Mutating a minibinder against a Paenibacillus TetR family protein

The target was a Paenibacillus protein containing a TetR family transcriptional regulator C-terminal domain. The site was a mostly helical, hydrophobic surface bordered by charged residues and loops.

Target sequence: MLAIVDQLISRYEERISRTLTQDMSIPAKMERLFRILTEDNEQIDYVGGCPFLTLYTQTSHSSSEARAKIKAFFDKQLLVVEKLLEEGMEKKELSRDLPVHETAALIVTSIEGALFLTKATNNPMLAQNLIQAFASMLK

Starting binder, 70 residues: SPPDETIEELEERLDELFEEILESENPEELKAEYKRVARELMEKLAESGEPYPAVKIIFQILRLVNRDNQ

Backbone model:
Amino acid sequence: MLAIVDQLISRYEERISRTLTQDMSIPAKMERLFRILTEDNEQIDYVGGCPFLTLYTQTSHSSSEARAKIKAFFDKQLLVVEKLLEEGMEKKELSRDLPVHETAALIVTSIEGALFLTKATNNPMLAQNLIQAFASMLK
Amino acid sequence: SPPDETIEELEERLDELFEEILESENPEELKAEYKRVARELMEKLAESGEPYPAVKIIFQILRLVNRDNQ
């Protein structure tokens, strides 16, 4: 379990770093970031969404080190999304008043939840419902 | 819209609408079309594809909401 967690974290952190340094639009970086996080991994009995969610649910309280590493990975994922939002603010694409931490949390929790639950419950409408909820914010 | 637009065609059309809304002085009709295209894209993705464009769509929406709020 711990060796698998370390391998996944190392691989994903490397790919995330390469994505962040590419000459891409912020929306494209955001999409690729979550695509990397949701790729299938043959070493894990994958349910859906991010494989770290599957690993976390499979680790009991008996493997506190593995859970701590998975927690740290999700904390880093939040920081990556925050940096992308801050880049959008620096480019004047997003308001300087945007609540960065709260917005990043909203994006990560809603996307991870929708991606996981879509596959876990075989409900293909969840991602569409998420988009419709966000779209209702457009007046 | 016409039947049987591909996922790729809907994505391209969505990105074009996003840019047009950013440049428009009166984007209300463009926003309505954006919402319709986004719904069609997600319906097709639910049937046959991966839902990764949802991430891009959310960011685009947040950017458009911010533009409106100045």
């Amino acid at each position: 379990m711990l060796a698998i967690v370390d391998q996944l974290i190392s691989r994903y952190e490397e790919r995330i770093s390469r994505t962040l340094t590419q000459d891409m639009s912020i929306p494209a970086k955001m999409e690729r970031l979550f695509r990397i996080l949701t790729e299938d991994n043959e070493q894990i009995d994958y349910v859906g969404g991010c494989p770290f969610l599957t690993l976390y649910t499979q680790t009991s309280h008996s493997s506190s080190e593995a859970r701590a590493k998975i927690k740290a990975f999700f904390d880093k994922q939040l920081l990556v999304v925050e940096k992308l939002l801050e880049e959008g603010m620096e480019k004047k694409e997003l308001s300087r008043d945007l609540p960065v931490h709260e917005t990043a949390a909203l994006i990560v929790t809603s996307i991870e939840g929708a991606l996981f639950l879509t596959k876990a419950t075989n409900n293909p409408m969840l991602a569409q419902n998420l988009i419709q909820a966000f779209a209702s914010m457009l007046k | 819209s016409p039947p049987d637009e591909t996922i790729e065609e809907l994505e391209e059309r969505l990105d074009e609408l996003f840019e047009e809304i950013l440049e428009s002085e009166n984007p209300e009709e463009l926003k309505a079309e954006y919402k319709r295209v986004a719904r069609e894209l997600m319906e097709k993705l639910a049937e046959s594809g991966e839902p990764y464009p949802a991430v891009k769509i959310i960011f685009q929406i947040l950017r458009l909401v911010n533009r409106d709020n100045q």

All structures and binding outcomes here were predicted computationally, and none was measured in an experiment.

The starting binder laid helix 3 across the site, with support from helix 2. Each candidate was made from, and compared with, the best design up to that point, called the parent sequence.

The candidate with I57P and N66D was predicted to perform far worse than the parent sequence. I57 had touched target I131, and N66 had hydrogen-bonded to the target backbone at E93 and S95. No reliable pose emerged. Proline may have disrupted helix 3, and aspartate cannot donate hydrogen bonds as asparagine does, so either could have been responsible.

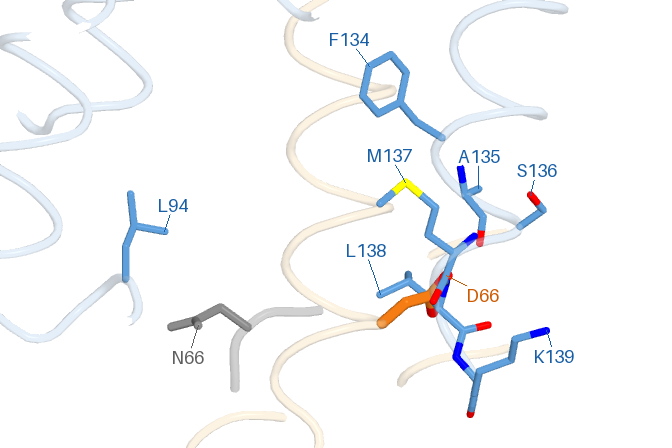
N66D overlaid on the parent pose near target L94, M137 and L138, with the old side chain gray, the new one orange and target residues blue. The close-ups each come from a single predicted structure, whose polar contacts are dashed; the description keeps to bonds found in a majority of the models.

Modelling F59N with V65E suggested much poorer binding. F59 had rested against target I26, P27, M30 and L94, and V65 against target M137. The candidate could not be placed with confidence, plausibly because two hydrophobic contact residues had turned polar at once.

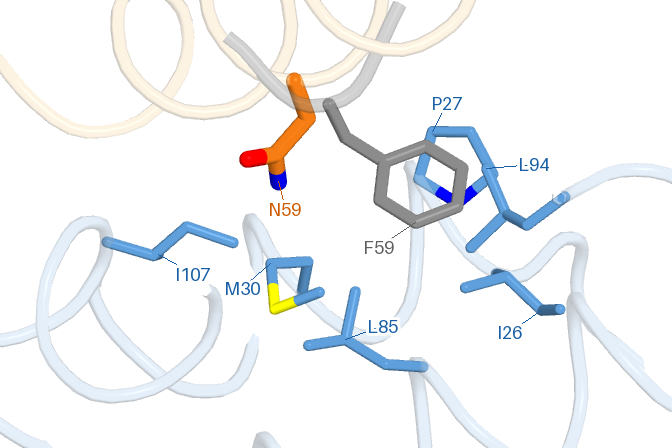
F59N overlaid on the parent pose near target I26, P27, M30 and L94.

For the binder carrying V55F and F59M, predicted association was strongly disfavored. V55 had sat among target M30, E31, F34 and I111, one helical turn from binder F59. Both replacements were hydrophobic, which suggested a problem of shape, perhaps crowding at position 55, but there was no dependable pose to check.

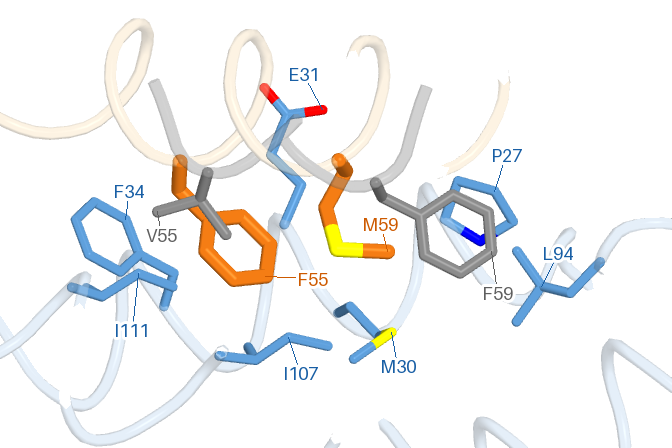
V55F and F59M with target M30, E31, F34 and I111.

The I61M candidate's computed binding fell far short of the parent sequence's. I61 had fitted against target F134, A135 and L138, whereas methionine left the binding arrangement uncertain. A longer, more flexible chain may have been a poor substitute for the compact, branched one.

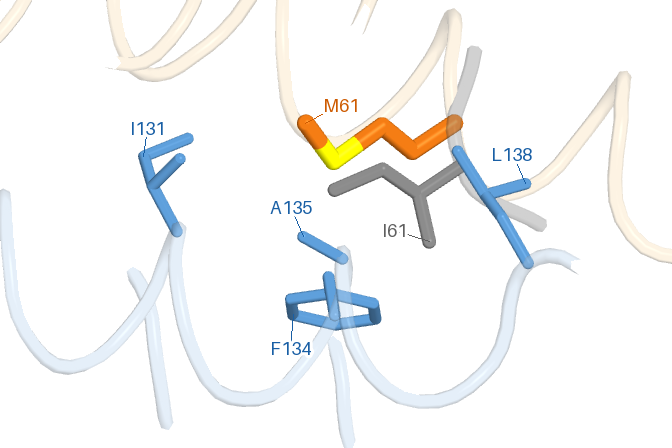
I61M with target I131, F134, A135 and L138.

P51T brought a predicted loss of affinity. The proline had met target L115 from the start of helix 3. Threonine gave no trustworthy pose, and its greater polarity may have been unwelcome beside that leucine.

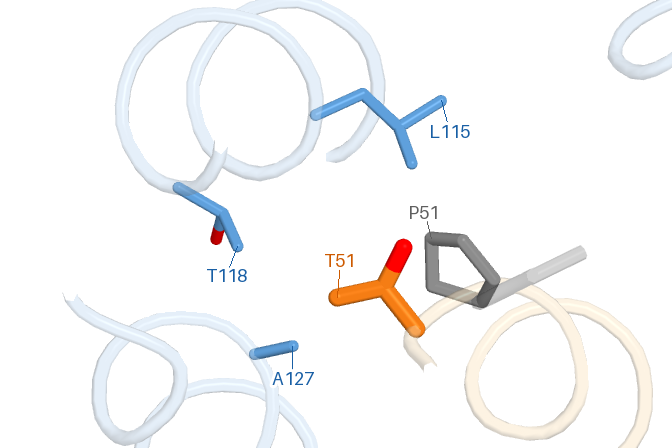
P51T with target L115, T118 and A127.

Y52K with A54E made the modelled binder far less sticky. Y52 had contacted target E31, F34, R35 and T38, hydrogen-bonding to the last, while A54 had touched target I131. No convincing complex formed. Losing the ring or putting a charge against a hydrophobic surface could each explain that.

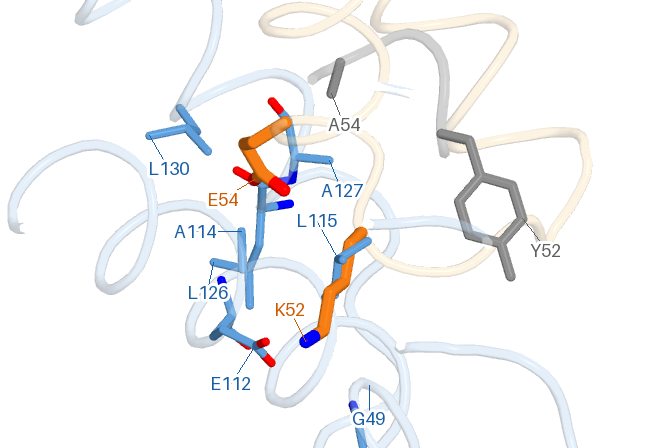
Y52K and A54E overlaid on the parent pose near target E112, L115, A127 and L130.

The R63W candidate was predicted to perform far better, and it became the parent sequence. Arginine had formed a salt bridge from helix 3 to target E93. Tryptophan hydrogen-bonded to that same residue and also reached target I26, P27, M30, L85 and L94, so the likely benefit was covering a hydrophobic patch while retaining a polar contact. The pose shifted too, bringing binder F18 onto target P27 and binder L22 onto target E93, and separating binder E11 from the like-charged target E31.

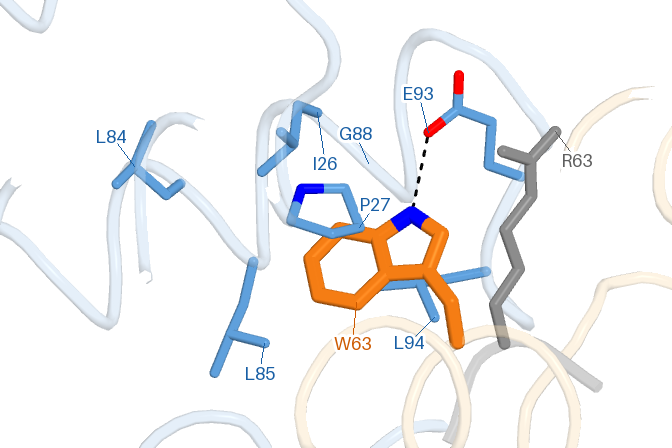
R63W with target I26, P27, L85, E93 and L94.

Modelling I61R suggested poorer binding. Isoleucine had touched target F134 and A135 in the shifted pose. Arginine hydrogen-bonded to the backbone of A135 but left F134, and binder L62 lost target T103 and I107. The added hydrogen bond apparently did not repay the lost packing.

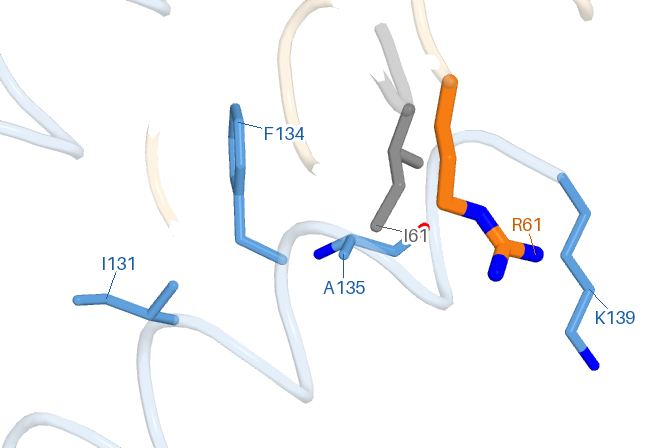
I61R with target I131, F134, A135 and K139.

With R67K, predicted association was on par with the parent sequence, which was kept. In the loop after helix 3, both side chains only grazed target E93 and S95, so exchanging one positive residue for another changed little.

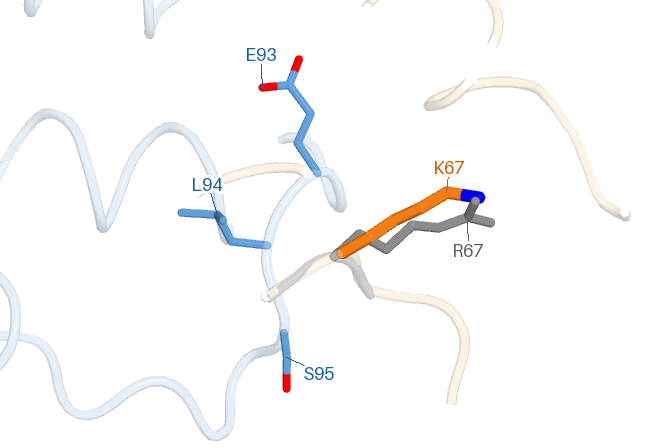
R67K with target E93, L94 and S95.

The D68N candidate's computed binding paralleled that of the parent sequence. Aspartate had only brushed the target loop from K92 to S95, while asparagine leaned on K92 and formed hydrogen bonds with that loop's backbone. Such bonds may merely have replaced ones to water, and the mutation was not kept.

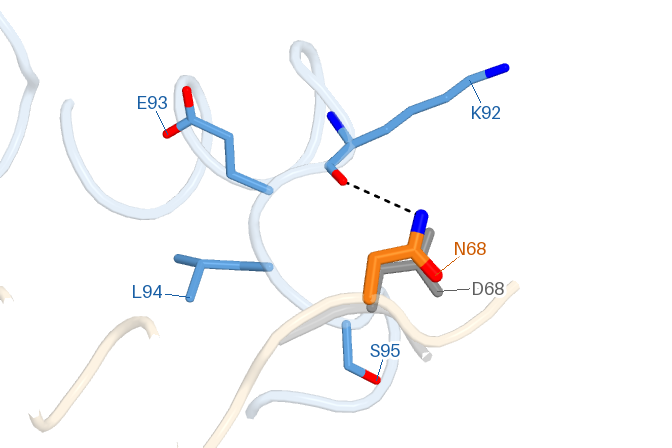
D68N with target K92, E93, L94 and S95.

L62I produced essentially no change in predicted affinity and was also left behind. This helix 3 position held on to target I107 and traded target T103 for F134, apparently an even exchange between side chains of equal size.

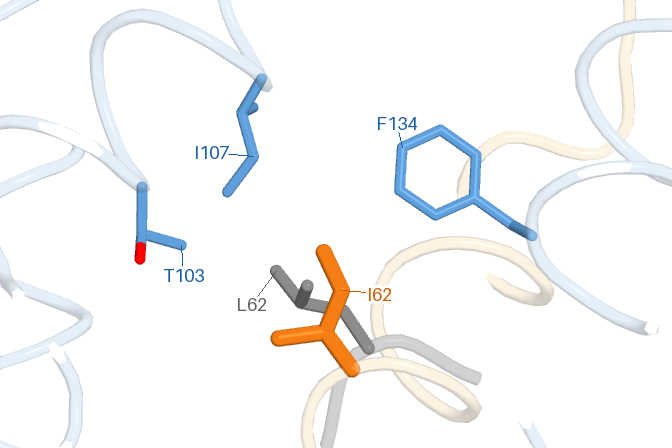
L62I with target T103, I107 and F134.

I58V with L64K left the modelled binder much less sticky. I58 had spanned target L130, I131 and F134, but the shorter valine reached only F134. L64 had covered target L138, whereas lysine merely skimmed target E93. Both mutations removed hydrophobic contact from helix 3, and their costs could not be separated.

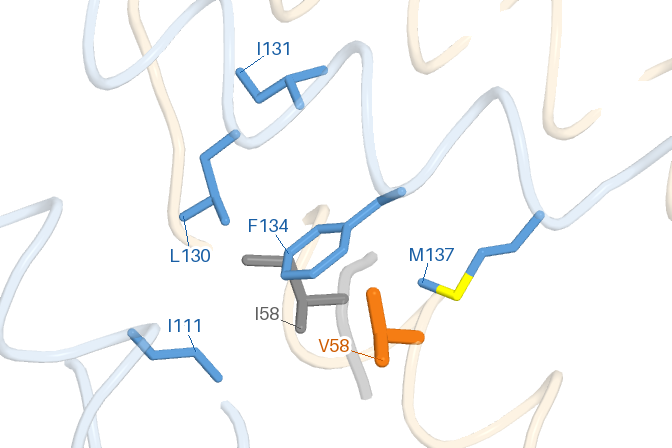
I58V with target I111, L130, I131 and F134.

The F18I candidate was predicted to perform far worse. From helix 1, F18 had lain against target P27, while isoleucine found no lasting contact. Binder K56 also lost target A28, and binder Q60 lost target P27. Aromatic rings stack well on proline, so this one may have steadied that whole edge of the interface.

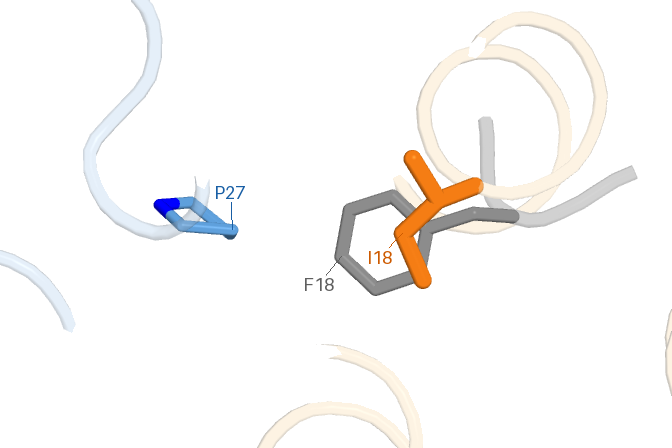
F18I with target P27.

Modelling I57L with Q60T suggested much poorer binding. Leucine made fuller contact with target I131 than isoleucine had, but threonine nearly let go of target P27, and binder K56 lost target A28. Loosening around P27 was again a possible cause, although neither mutation was tested alone.

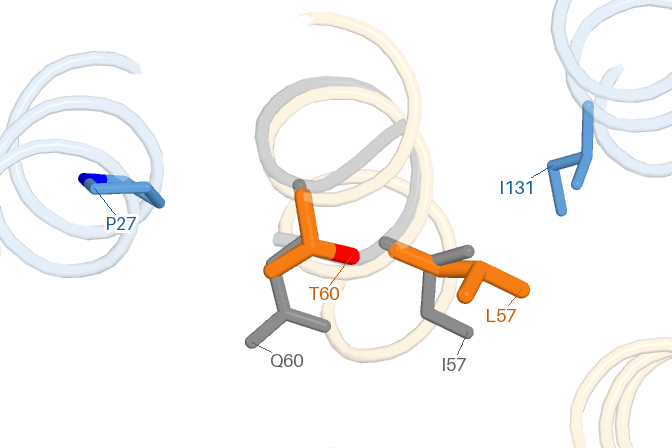
Q60T and I57L with target P27 and I131.

For the binder carrying V55A, predicted association was favored, and it became the parent sequence, with W63 retained. Valine had touched target E31 and I111, and alanine kept only I111. Elsewhere, binder K35 gained target A135 and binder M42 gained target A127, while losses included the hydrogen bond from binder Y52 to target T38. The smaller residue may have let the helices settle differently, but these mixed changes did not clearly explain the gain.

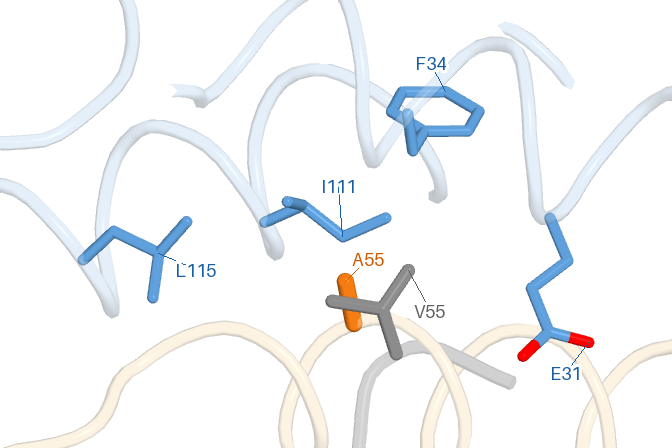
V55A with target E31, F34, I111 and L115.

The V65I candidate's computed binding roughly matched that of the parent sequence, so valine stayed. Near the end of helix 3, both residues met target M137 and L138, and the extra carbon found no new partner.

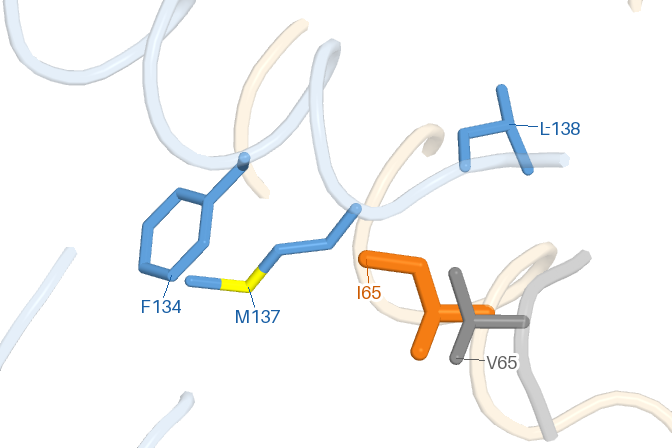
V65I with target F134, M137 and L138.

P51M with F59L gave a predicted gain of affinity, and both were carried forward. Methionine only brushed target L115, T118 and A127, where proline had sat against L115. F59 had contacted target P27 and M30, while leucine nestled among target M30, E31, F34, I107 and I111. That broader hydrophobic fit was a plausible explanation, but no candidate isolated it. The gain came even though binder E11 and E50 moved near the like-charged target E31 and D40, respectively.

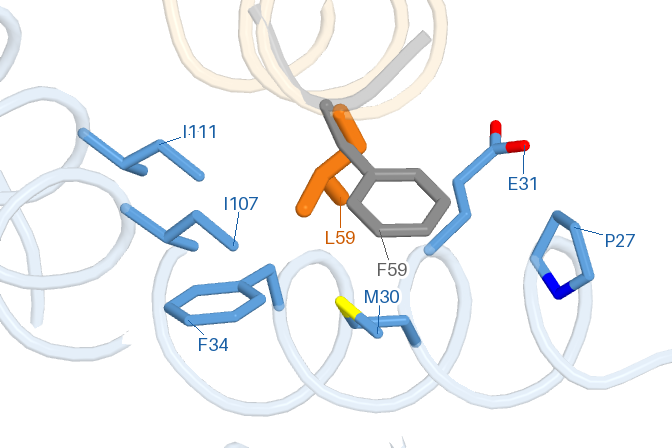
F59L with target M30, E31, F34, I107 and I111.

I61L with L62F made the modelled binder less sticky. Both positions kept target F134, but residue 61 exchanged target L138 for I131, and residue 62 exchanged target L106 for T103. Binder E11 also lost a salt bridge to target R35. The new shapes may have fitted less well, though the contacts pointed to no single cause.

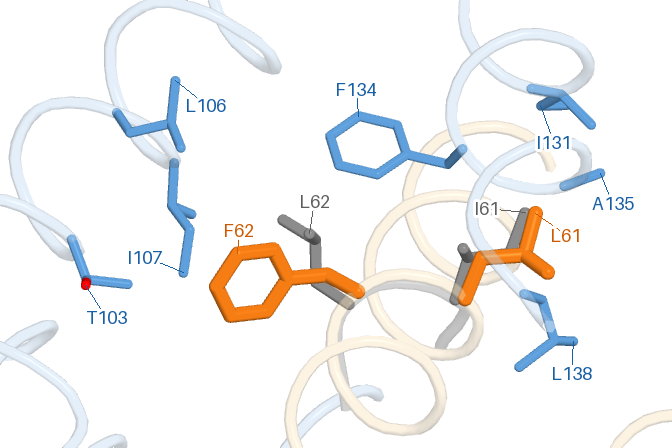
L62F and I61L with target T103, L106, I107, I131, F134 and L138.

The best design overall carried P51M, V55A, F59L and R63W. It was predicted to bind far better than the starting binder, with a confidently modelled interface.

Final sequence: SPPDETIEELEERLDELFEEILESENPEELKAEYKRVARELMEKLAESGEMYPAAKIILQILWLVNRDNQ

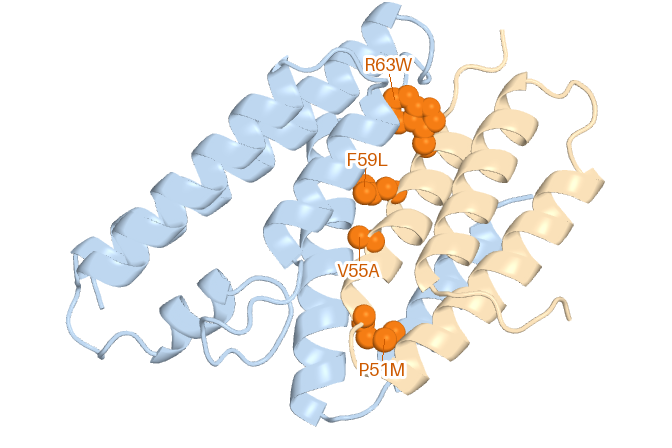
The final complex, with the target pale blue, the binder pale orange and side chains that differ from the start shown as orange spheres.

Taken together, the predictions favored a closely fitted hydrophobic face on helix 3. The clearest preference was tryptophan at binder position 63, against target I26, P27, E93 and L94, supported by aromatic F18 from helix 1. Position 55 did best with a small residue facing target I111. Binder I58, L59, I61 and L62 supplied branched aliphatic chains around target I107, I111 and F134, with isoleucine preferred over both single replacements at 61 and tolerated at 62. Binder L64 and V65 covered target L138 and M137, while on helix 2, K35 bonded to the target backbone and M42 rested on target I131.

The predictions argued against putting charged or polar residues on that face, proline in the middle of helix 3 or bulk at position 55, although much of that evidence came from paired mutations. They were indifferent to conservative changes at binder loop positions 67 and 68, and favored hydrophobic side chains of suitable shape over extra hydrogen bonds at the rim.